# Reading a nanobody interface, mutation by mutation

The target, S-adenosylmethionine decarboxylase proenzyme from Rhodothalassium salexigens: MRYSKTEQLAVAGDTVTVLDAKTTASPEPVDPNAPRLDATSPGGDFIVEGGLAYAGHHLIADFFGAEKLNDIDAIEAAMRDAAEAAGATLLGVKLHHFSPYEGVTGIALLAESHISIHTWPERGFAALDVFMCGGTEPMRAIEVLRERLKPAHVTLAEHKRGVTT

The starting binder, a 123-residue nanobody: QVQLVETGGGLVQAGGSLRLSCVASGGINSDYIIGWFRQAPGKERDFVAGIALYNGTTYYQDSVKGRFTISRDNAKNTVYLQMNSLKPEDTAVYYCKADLRRGFSRKAVEEVWGRGTLVTVSS

Predicted starting complex, target first:
């Protein structure tokens, strides 16, 4: 069964995707007819898809039954690798560990916006968000984080930001 | 009201083993994290190991990883600390702590401590 059992909202292109550990996860397919992102043009980083123009994708991910949620070093490495996989420019990572067992909160600051994470190791829960403007692939960041933290289930919502008609 | 009683402390030679028990009564449930802390003479109380009752996740101070193992027996409402390869610097009073965590809040609603059990490791 594929991950992409997606229900699109009628407005603004919001989607919700559910992934679990038994399913071979696939990101949503790249539309080969979508206009290319122009990451080299100042102010030209709008994404045009399906008649919509928008500034970026905001992915909100909930990880359930995840591992290593109290391991600040593993989380930092995963966030750095997620930014790289998405093609983002990492400006810095700031994480705070709520010692000794109350989890991690933090952010990877990107030129393209951010990746944030908040963990509750005692519940196996992580709340993540990935906001990235054009010239990036934010779904690849989610896949790296999923591989490293190994959640049993993921819910994923996608919001287009800065939508114009 | 949750109450905690530690047992299993004593005198042991370096390289030896002890198992501490923390028996909980008075309504412990899966919303608790149970931890072991220790206080050496003249030192502050330090975290040793913990276990979340919701999902069984365990936590260890770096200095005890690989030597100490925390576990639980749900039928007996007991959390154990198996201490192997003991060193003189492990000498301390060991305390059991129960932290009530409701939902996804990081704020503790209730903290309960046991009376402690002395572990002495002779060289």
């Amino acid at each position: 069964m594929r991950y992409s059992k997606t229900e699109q909202l009628a407005v603004a292109g919001d989607t919700v995707t559910v992934l679990d550990a038994k399913t071979t996860a696939s990101p949503e397919p790249v539309d080969p007819n979508a206009p290319r992102l122009d990451a080299t043009s100042p102010g030209g980083d709008f994404i045009v898809e399906g008649g919509l123009a928008y500034a970026g994708h905001h992915l909100i991910a909930d990880f359930f039954g995840a591992e290593k949620l109290n391991d600040i070093d593993a989380i930092e490495a995963a966030m750095r690798d997620a930014a790289e996989a998405a093609g983002a420019t990492l400006l810095g990572v700031k994480l705070h560990h709520f010692s000794p067992y109350e989890g991690v909160t933090g952010i990877a600051l990107l030129a393209e916006s951010h990746i944030s994470i908040h963990t509750w190791p005692e519940r196996g829960f992580a709340a993540l968000d990935v906001f990235m403007c054009g010239g990036t692939e934010p779904m690849r960041a989610i896949e790296v984080l999923r591989e490293r933290l190994k959640p049993a289930h993921v819910t994923l919502a996608e919001h287009k930001r800065g939508v114009t008609t | 009201q949750v109450q905690l009683v530690e047992t299993g402390g004593g005198l042991v030679q370096a390289g030896g083993s002890l198992r501490l028990s923390c028996v909980a009564s008075g309504g412990i449930n899966s919303d608790y994290i149970i931890g072991w802390f220790r206080q050496a003479p003249g030192k502050e109380r330090d975290f040793v190991a913990g276990i979340a009752l919701y999902n069984g996740t365990t936590y260890y101070q770096d200095s005890v990883k690989g030597r100490f193992t925390i576990s639980r027996d749900n039928a007996k409402n007991t959390v154990y600390l198996q201490m192997n390869s003991l060193k003189p610097e492990d000498t301390a009073v060991y305390y059991c702590k129960a932290d009530l965590r409701r939902g996804f809040s990081r704020k503790a609603v209730e903290e309960v401590w046991g009376r402690g059990t002395l572990v002495t490791v002779s060289s």

The site centers on two strand-and-loop stretches of the target, Phe98 to Thr105 and His118 to Phe125, along with Asn70. It mixes aromatic rings and prolines with the charges of Glu102, Glu122 and Arg123. The binder meets it with all three CDR loops and framework Phe47.

Every structure and outcome here is computed, and nothing is measured. Numbering is sequential along each chain and follows no antibody scheme. Each trial mutates the best binder so far, called the parent.

## Trial 1: Phe104Asp/Ser105Phe

Q: Up, down or flat: where does binding go after Phe104Asp/Ser105Phe?

A: Far down, by prediction, so the parent stays. In CDR3, Phe104 rests against target Trp120, Arg123 and Phe125, while Ser105 only grazes that tryptophan. The variant cannot be placed reliably. Putting a carboxylate among aromatic rings is probably costly, though the added bulk at 105 may also contribute.

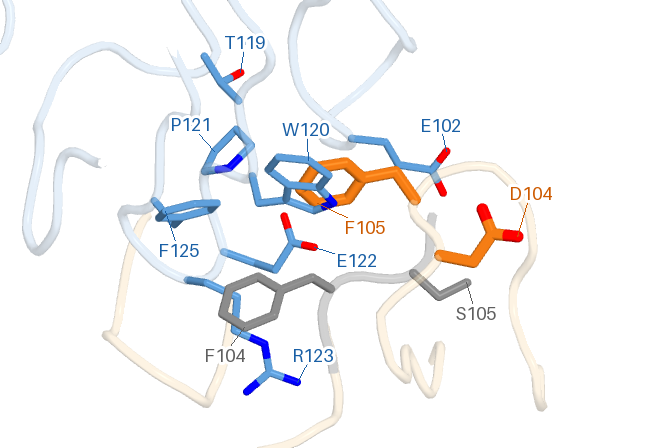
Phe104Asp/Ser105Phe is overlaid on the parent's pose near target Trp120, Arg123 and Phe125, with old side chains gray, new ones orange and target residues blue. In every panel, a dashed line is a polar contact in that particular model; the text goes by what most predictions agree on, which may be fewer bonds.

## Trial 2: Tyr59Leu/Ser105Gly

Q: Is Tyr59Leu/Ser105Gly better than the parent, worse or the same?

A: Predicted binding is worse, and we keep the parent. Tyr59 in CDR2 lies against target Asn70, Tyr101 and Pro121 and hydrogen-bonds to the backbone of Glu122. Leucine has neither ring nor hydroxyl, and glycine may loosen CDR3. With no dependable structure for the variant, both explanations remain inferences.

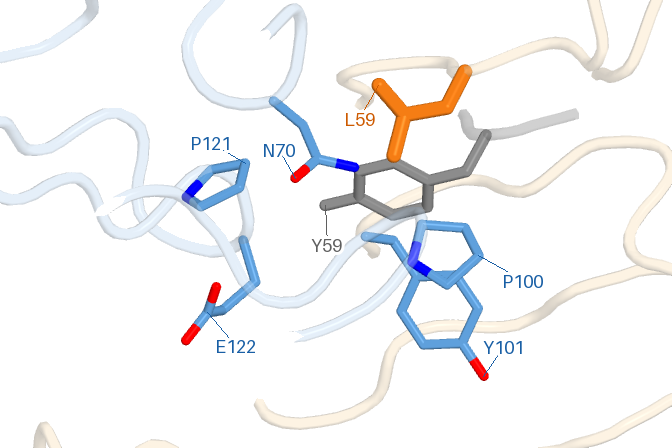
Tyr59Leu is shown with target Asn70, Tyr101, Pro121 and Glu122.

## Trial 3: Tyr54Trp/Phe104Ile

Q: With Tyr54Trp/Phe104Ile in the binder, would the complex be more or less stable?

A: Much less stable in the prediction, so neither mutation is kept. Tyr54 in CDR2 and Phe104 both touch target Arg123 in the parent, whereas the variant finds no convincing fit. Branched isoleucine may be a poor substitute for a flat ring, or tryptophan may crowd position 54.

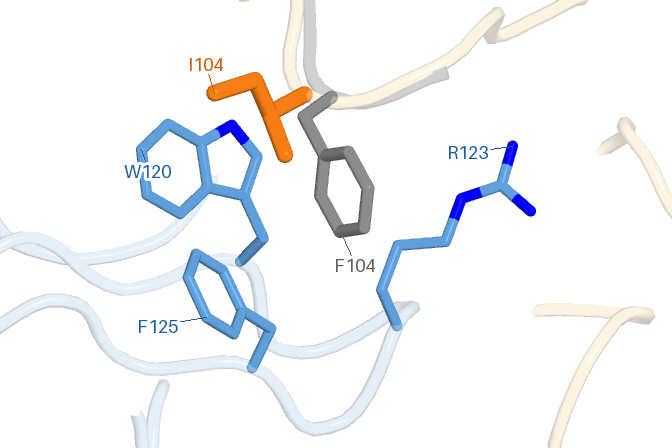
Phe104Ile is overlaid on the parent's pose beside target Trp120, Arg123 and Phe125.

## Trial 4: Tyr59Trp

Q: Should Tyr59Trp be avoided?

A: No, it boosts predicted binding and becomes the parent. Tryptophan keeps the contacts with target Asn70, Tyr101 and Pro121, and trades the hydrogen bond to the Glu122 backbone for packing against that residue. This single mutation suggests that ring surface matters more here than the hydroxyl.

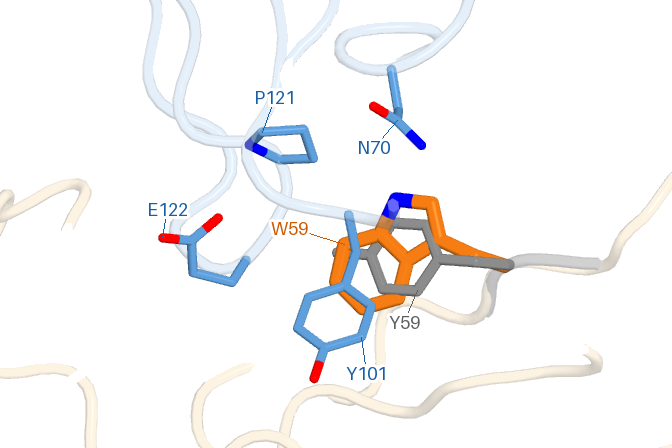
Tyr59Trp appears among target Asn70, Tyr101, Pro121 and Glu122.

## Trial 5: Arg106His

Q: What does Arg106His do to affinity?

A: Nothing meaningful; predicted affinity holds steady, and the parent stays. Both residues at this CDR3 position contact target Phe98 and Trp120 and hydrogen-bond to the Thr119 backbone. Histidine loses the bonds to the target backbone at Glu102 and Val104 but adds contact with Gly103. The shared contacts may be the ones that count.

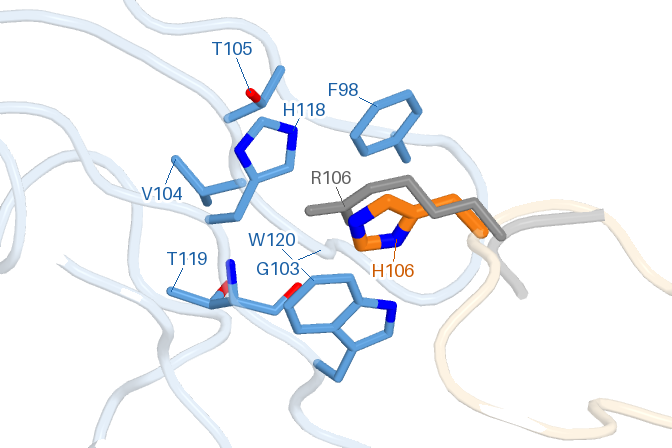
Arg106His is drawn with target Phe98, Gly103, Thr119 and Trp120.

## Trial 6: Ile33Ala/Arg101Lys

Q: A colleague thinks Ile33Ala/Arg101Lys binds more poorly than the parent. Does the prediction agree?

A: Yes, predicted binding is far poorer, and the pair is dropped. In the parent, CDR1 Ile33 nestles against target Tyr101 and Glu122, and CDR3 Arg101 forms salt bridges with target Glu102 and Glu122. The variant has no trustworthy placement. Since lysine preserves the charge, suspicion falls on the lost isoleucine bulk, though neither mutation is tested alone.

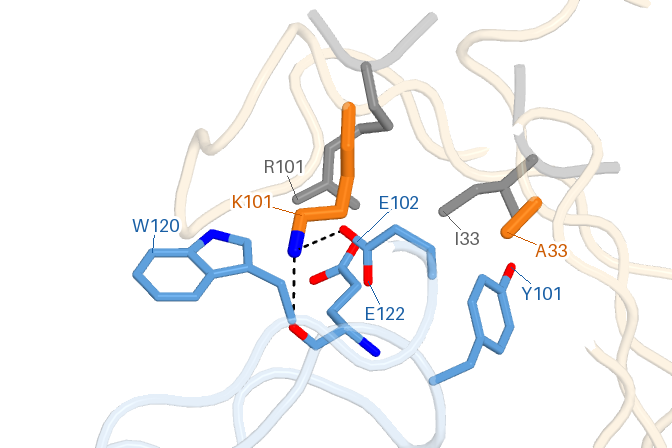
Ile33Ala/Arg101Lys is shown near target Tyr101, Glu102 and Glu122.

## Trial 7: Asp99Glu/Arg101Leu

Q: Is binding up, down or flat after Asp99Glu/Arg101Leu?

A: Down, as computed, so the parent stands. In CDR3, Asp99 hydrogen-bonds to target Tyr101, whereas Glu99 here only leans on it. Leu101 loses arginine's salt bridges and its backbone hydrogen bond to target Arg123, and hardly reaches the target. Giving up polar contacts at both positions for little new packing may explain the drop.

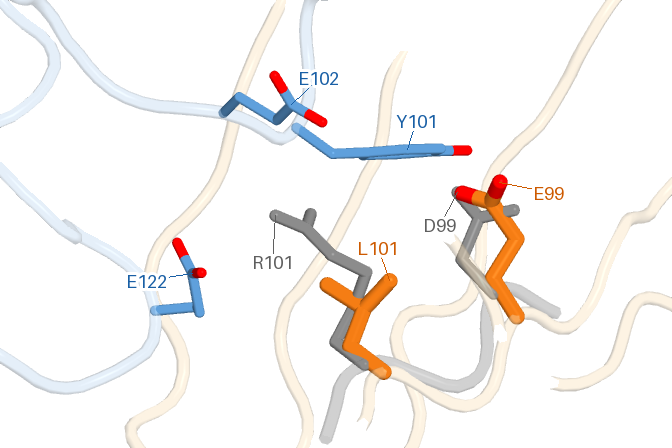
Asp99Glu/Arg101Leu appears beside target Tyr101, Glu102 and Glu122.

## Trial 8: Lys97Leu

Q: Does Lys97Leu bind better than the parent, worse or the same?

A: About the same, by prediction, and it is not adopted. Lys97 in CDR3 has no consistent target contact, and leucine merely brushes target Tyr101. The position seems too peripheral for this swap to matter.

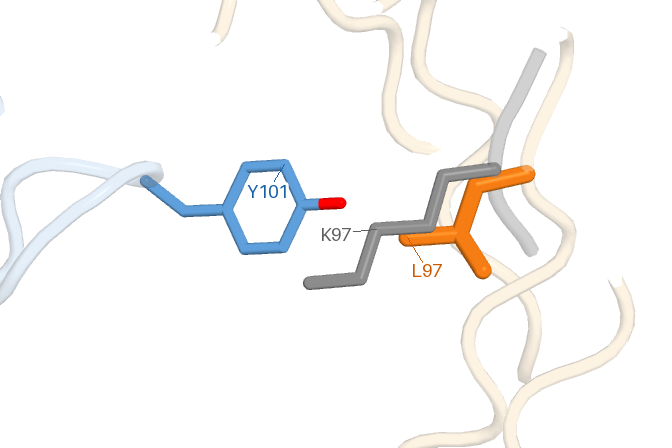
Lys97Leu is drawn with target Tyr101.

## Trial 9: Trp59Leu/Phe104Trp

Q: Would Trp59Leu/Phe104Trp make the complex more or less stable?

A: Less stable as modelled, so we keep the parent. Leu59 retains target Tyr101 and Pro121 but loses Asn70 and Glu122, while Trp104 keeps all of phenylalanine's partners. Elsewhere, binder Phe37 and Thr57 gain contacts, but Asp31 and Tyr54 lose target Arg123, and binder Asn55 loses its bond to target Pro121. The missing ring at 59 is a plausible cause, although the larger ring at 104 could also shift the interface.

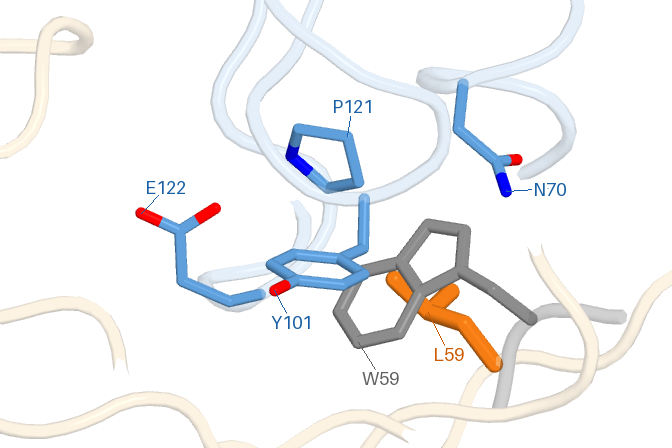
Trp59Leu is shown among target Asn70, Tyr101, Pro121 and Glu122.

## Trial 10: Trp59Tyr/Val109Glu

Q: Is Trp59Tyr/Val109Glu a pair to avoid?

A: Not necessarily; it is predicted to be neutral, and the parent stays. Tyr59 now touches only target Tyr101, and CDR3 position 109 makes no lasting contact with either side chain. Trial 4 would lead us to expect a loss. Glu109 may compensate indirectly, but the contacts do not explain the tie.

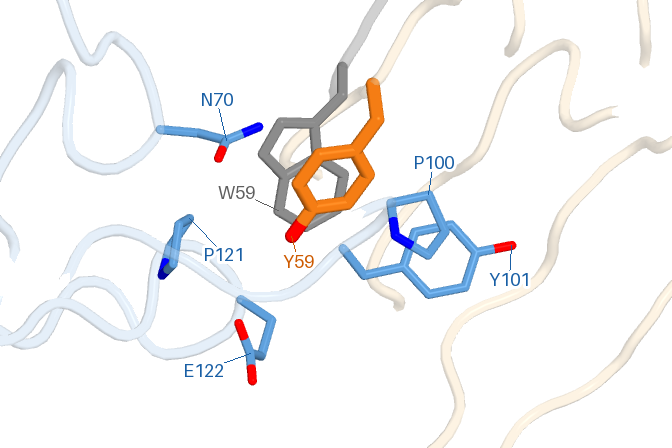
Trp59Tyr appears with target Asn70, Tyr101, Pro121 and Glu122.

## Trial 11: Asp99Gly/Gly103Lys

Q: What does Asp99Gly/Gly103Lys do to affinity?

A: It lowers predicted affinity sharply and is discarded. Glycine at 99 removes the side chain that bonds to target Tyr101. Gly103 in CDR3 skims target Arg123, so lysine could bring bulk and like charge too close. Either mutation might also reshape the loop, but no reliable complex emerges to tell us.

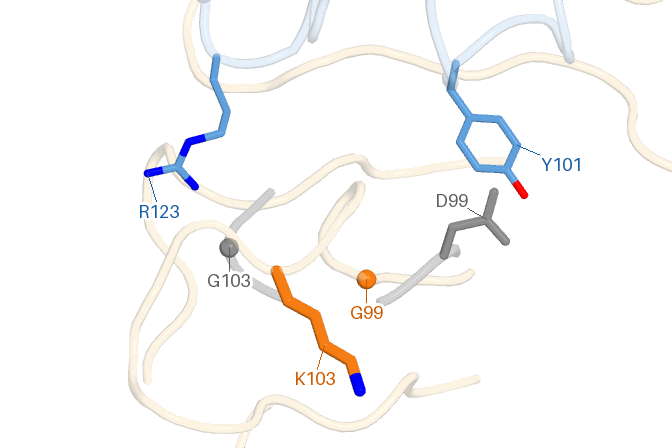
Asp99Gly/Gly103Lys is drawn near target Tyr101 and Arg123.

## Trial 12: Ala52Gly/Arg101Thr

Q: Suppose a colleague expects Ala52Gly/Arg101Thr to weaken binding. Does it?

A: No, computed binding is comparable, and the parent is retained. In CDR2, Gly52 gives up alanine's contact with target Glu122. Thr101 loses the salt bridges and only grazes target Arg123. No new contact accounts for the tie, which suggests those salt bridges are worth less than they look, perhaps because pairing charges means stripping water from them.

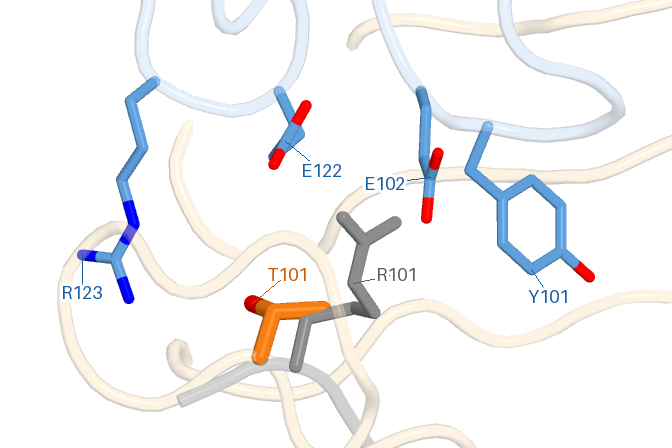
Arg101Thr is shown with target Tyr101, Glu102, Glu122 and Arg123.

## Trial 13: Thr57Met/Arg101Phe

Q: Up, down or flat after Thr57Met/Arg101Phe?

A: Predicted binding goes up, and this becomes the parent. In CDR2, Met57 exchanges threonine's hydrogen bond to the target Pro121 backbone for packing against Asn70 and Pro121. Binder Phe101 forfeits the salt bridges, keeps its backbone bond to target Arg123 and settles against target Tyr101. Binder Trp59 loses target Asn70, and binder Phe104 loses target Arg123. The new nonpolar packing apparently outweighs these losses, though the credit belongs to the pair.

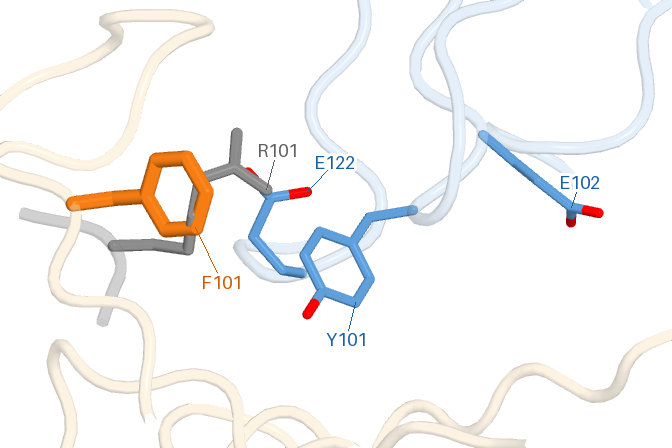
Arg101Phe appears beside target Tyr101, Glu102 and Glu122.

## Trial 14: Asp31Lys/Ser105Met

Q: Is Asp31Lys/Ser105Met better, worse or the same for binding?

A: Far worse in the prediction, so the parent stays. Asp31 in CDR1 forms a salt bridge with target Arg123, and lysine would probably turn that attraction into repulsion. Ser105 scarcely meets target Trp120, but methionine might crowd it. The variant's placement is too uncertain to separate these effects.

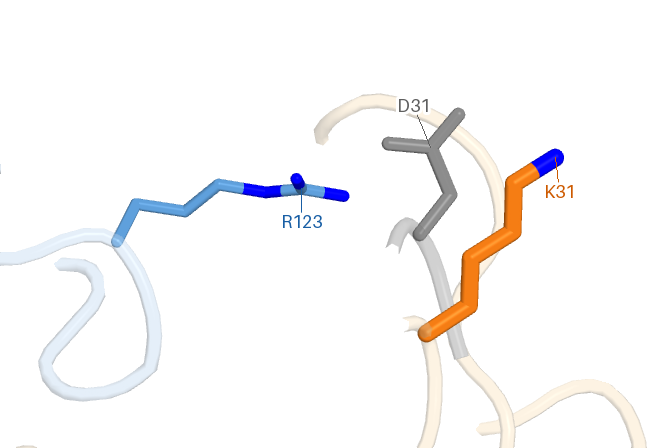
Asp31Lys is drawn with target Arg123.

## Trial 15: Trp59Phe/Asp99Glu

Q: If Trp59Phe/Asp99Glu goes in, is the complex more or less stable?

A: More stable, as modelled, and both mutations are kept. Phe59 loses tryptophan's hydrogen bond to the target Tyr101 backbone, but still contacts Tyr101, Glu102 and Glu122 and adds Pro121. Binder Glu99 both hydrogen-bonds to target Tyr101 and rests against it, while binder Arg106 loses its bond to target Val104. A closer fit may explain the gain. Asp99Glu also appears in the losing pair of trial 7, where it lacks that hydrogen bond, so its value may depend on its neighbors.

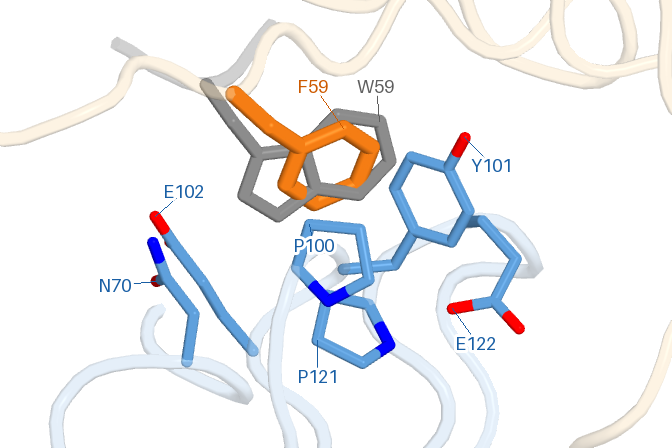
Trp59Phe is shown among target Tyr101, Glu102, Pro121 and Glu122.

## What the target asks of a binder

The best design overall: QVQLVETGGGLVQAGGSLRLSCVASGGINSDYIIGWFRQAPGKERDFVAGIALYNGMTFYQDSVKGRFTISRDNAKNTVYLQMNSLKPEDTAVYYCKAELFRGFSRKAVEEVWGRGTLVTVSS

It carries Thr57Met/Tyr59Phe/Asp99Glu/Arg101Phe and is predicted to bind far better than the start, through a confidently modelled interface.

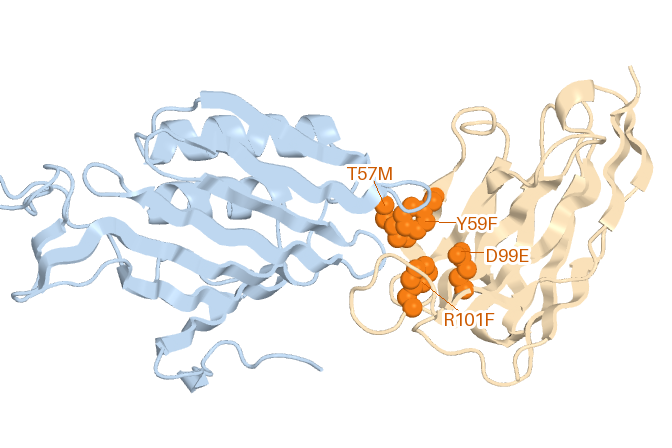
The whole final complex shows the target in pale blue and the binder in pale orange, with side chains that differ from the start as orange spheres.

The predictions favor surrounding target Tyr101 and Pro121 with well-fitted side chains. On the binder, that means an aromatic ring at 59, methionine at 57 together with phenylalanine at 101, and an acid at 99 that can hydrogen-bond, supported by Ile33 and Phe47. Salt bridges from binder position 101 appear dispensable.

Around target Trp120 and Arg123, the predictions favor keeping binder Phe104 and Asp31, with either arginine or histidine at 106.

They disfavor variants with leucine at 59, alanine at 33, lysine at 31, Asp99Gly/Gly103Lys, or any tested replacement for Phe104. Each of these warnings comes from paired mutations, so the blame on any one residue remains an inference.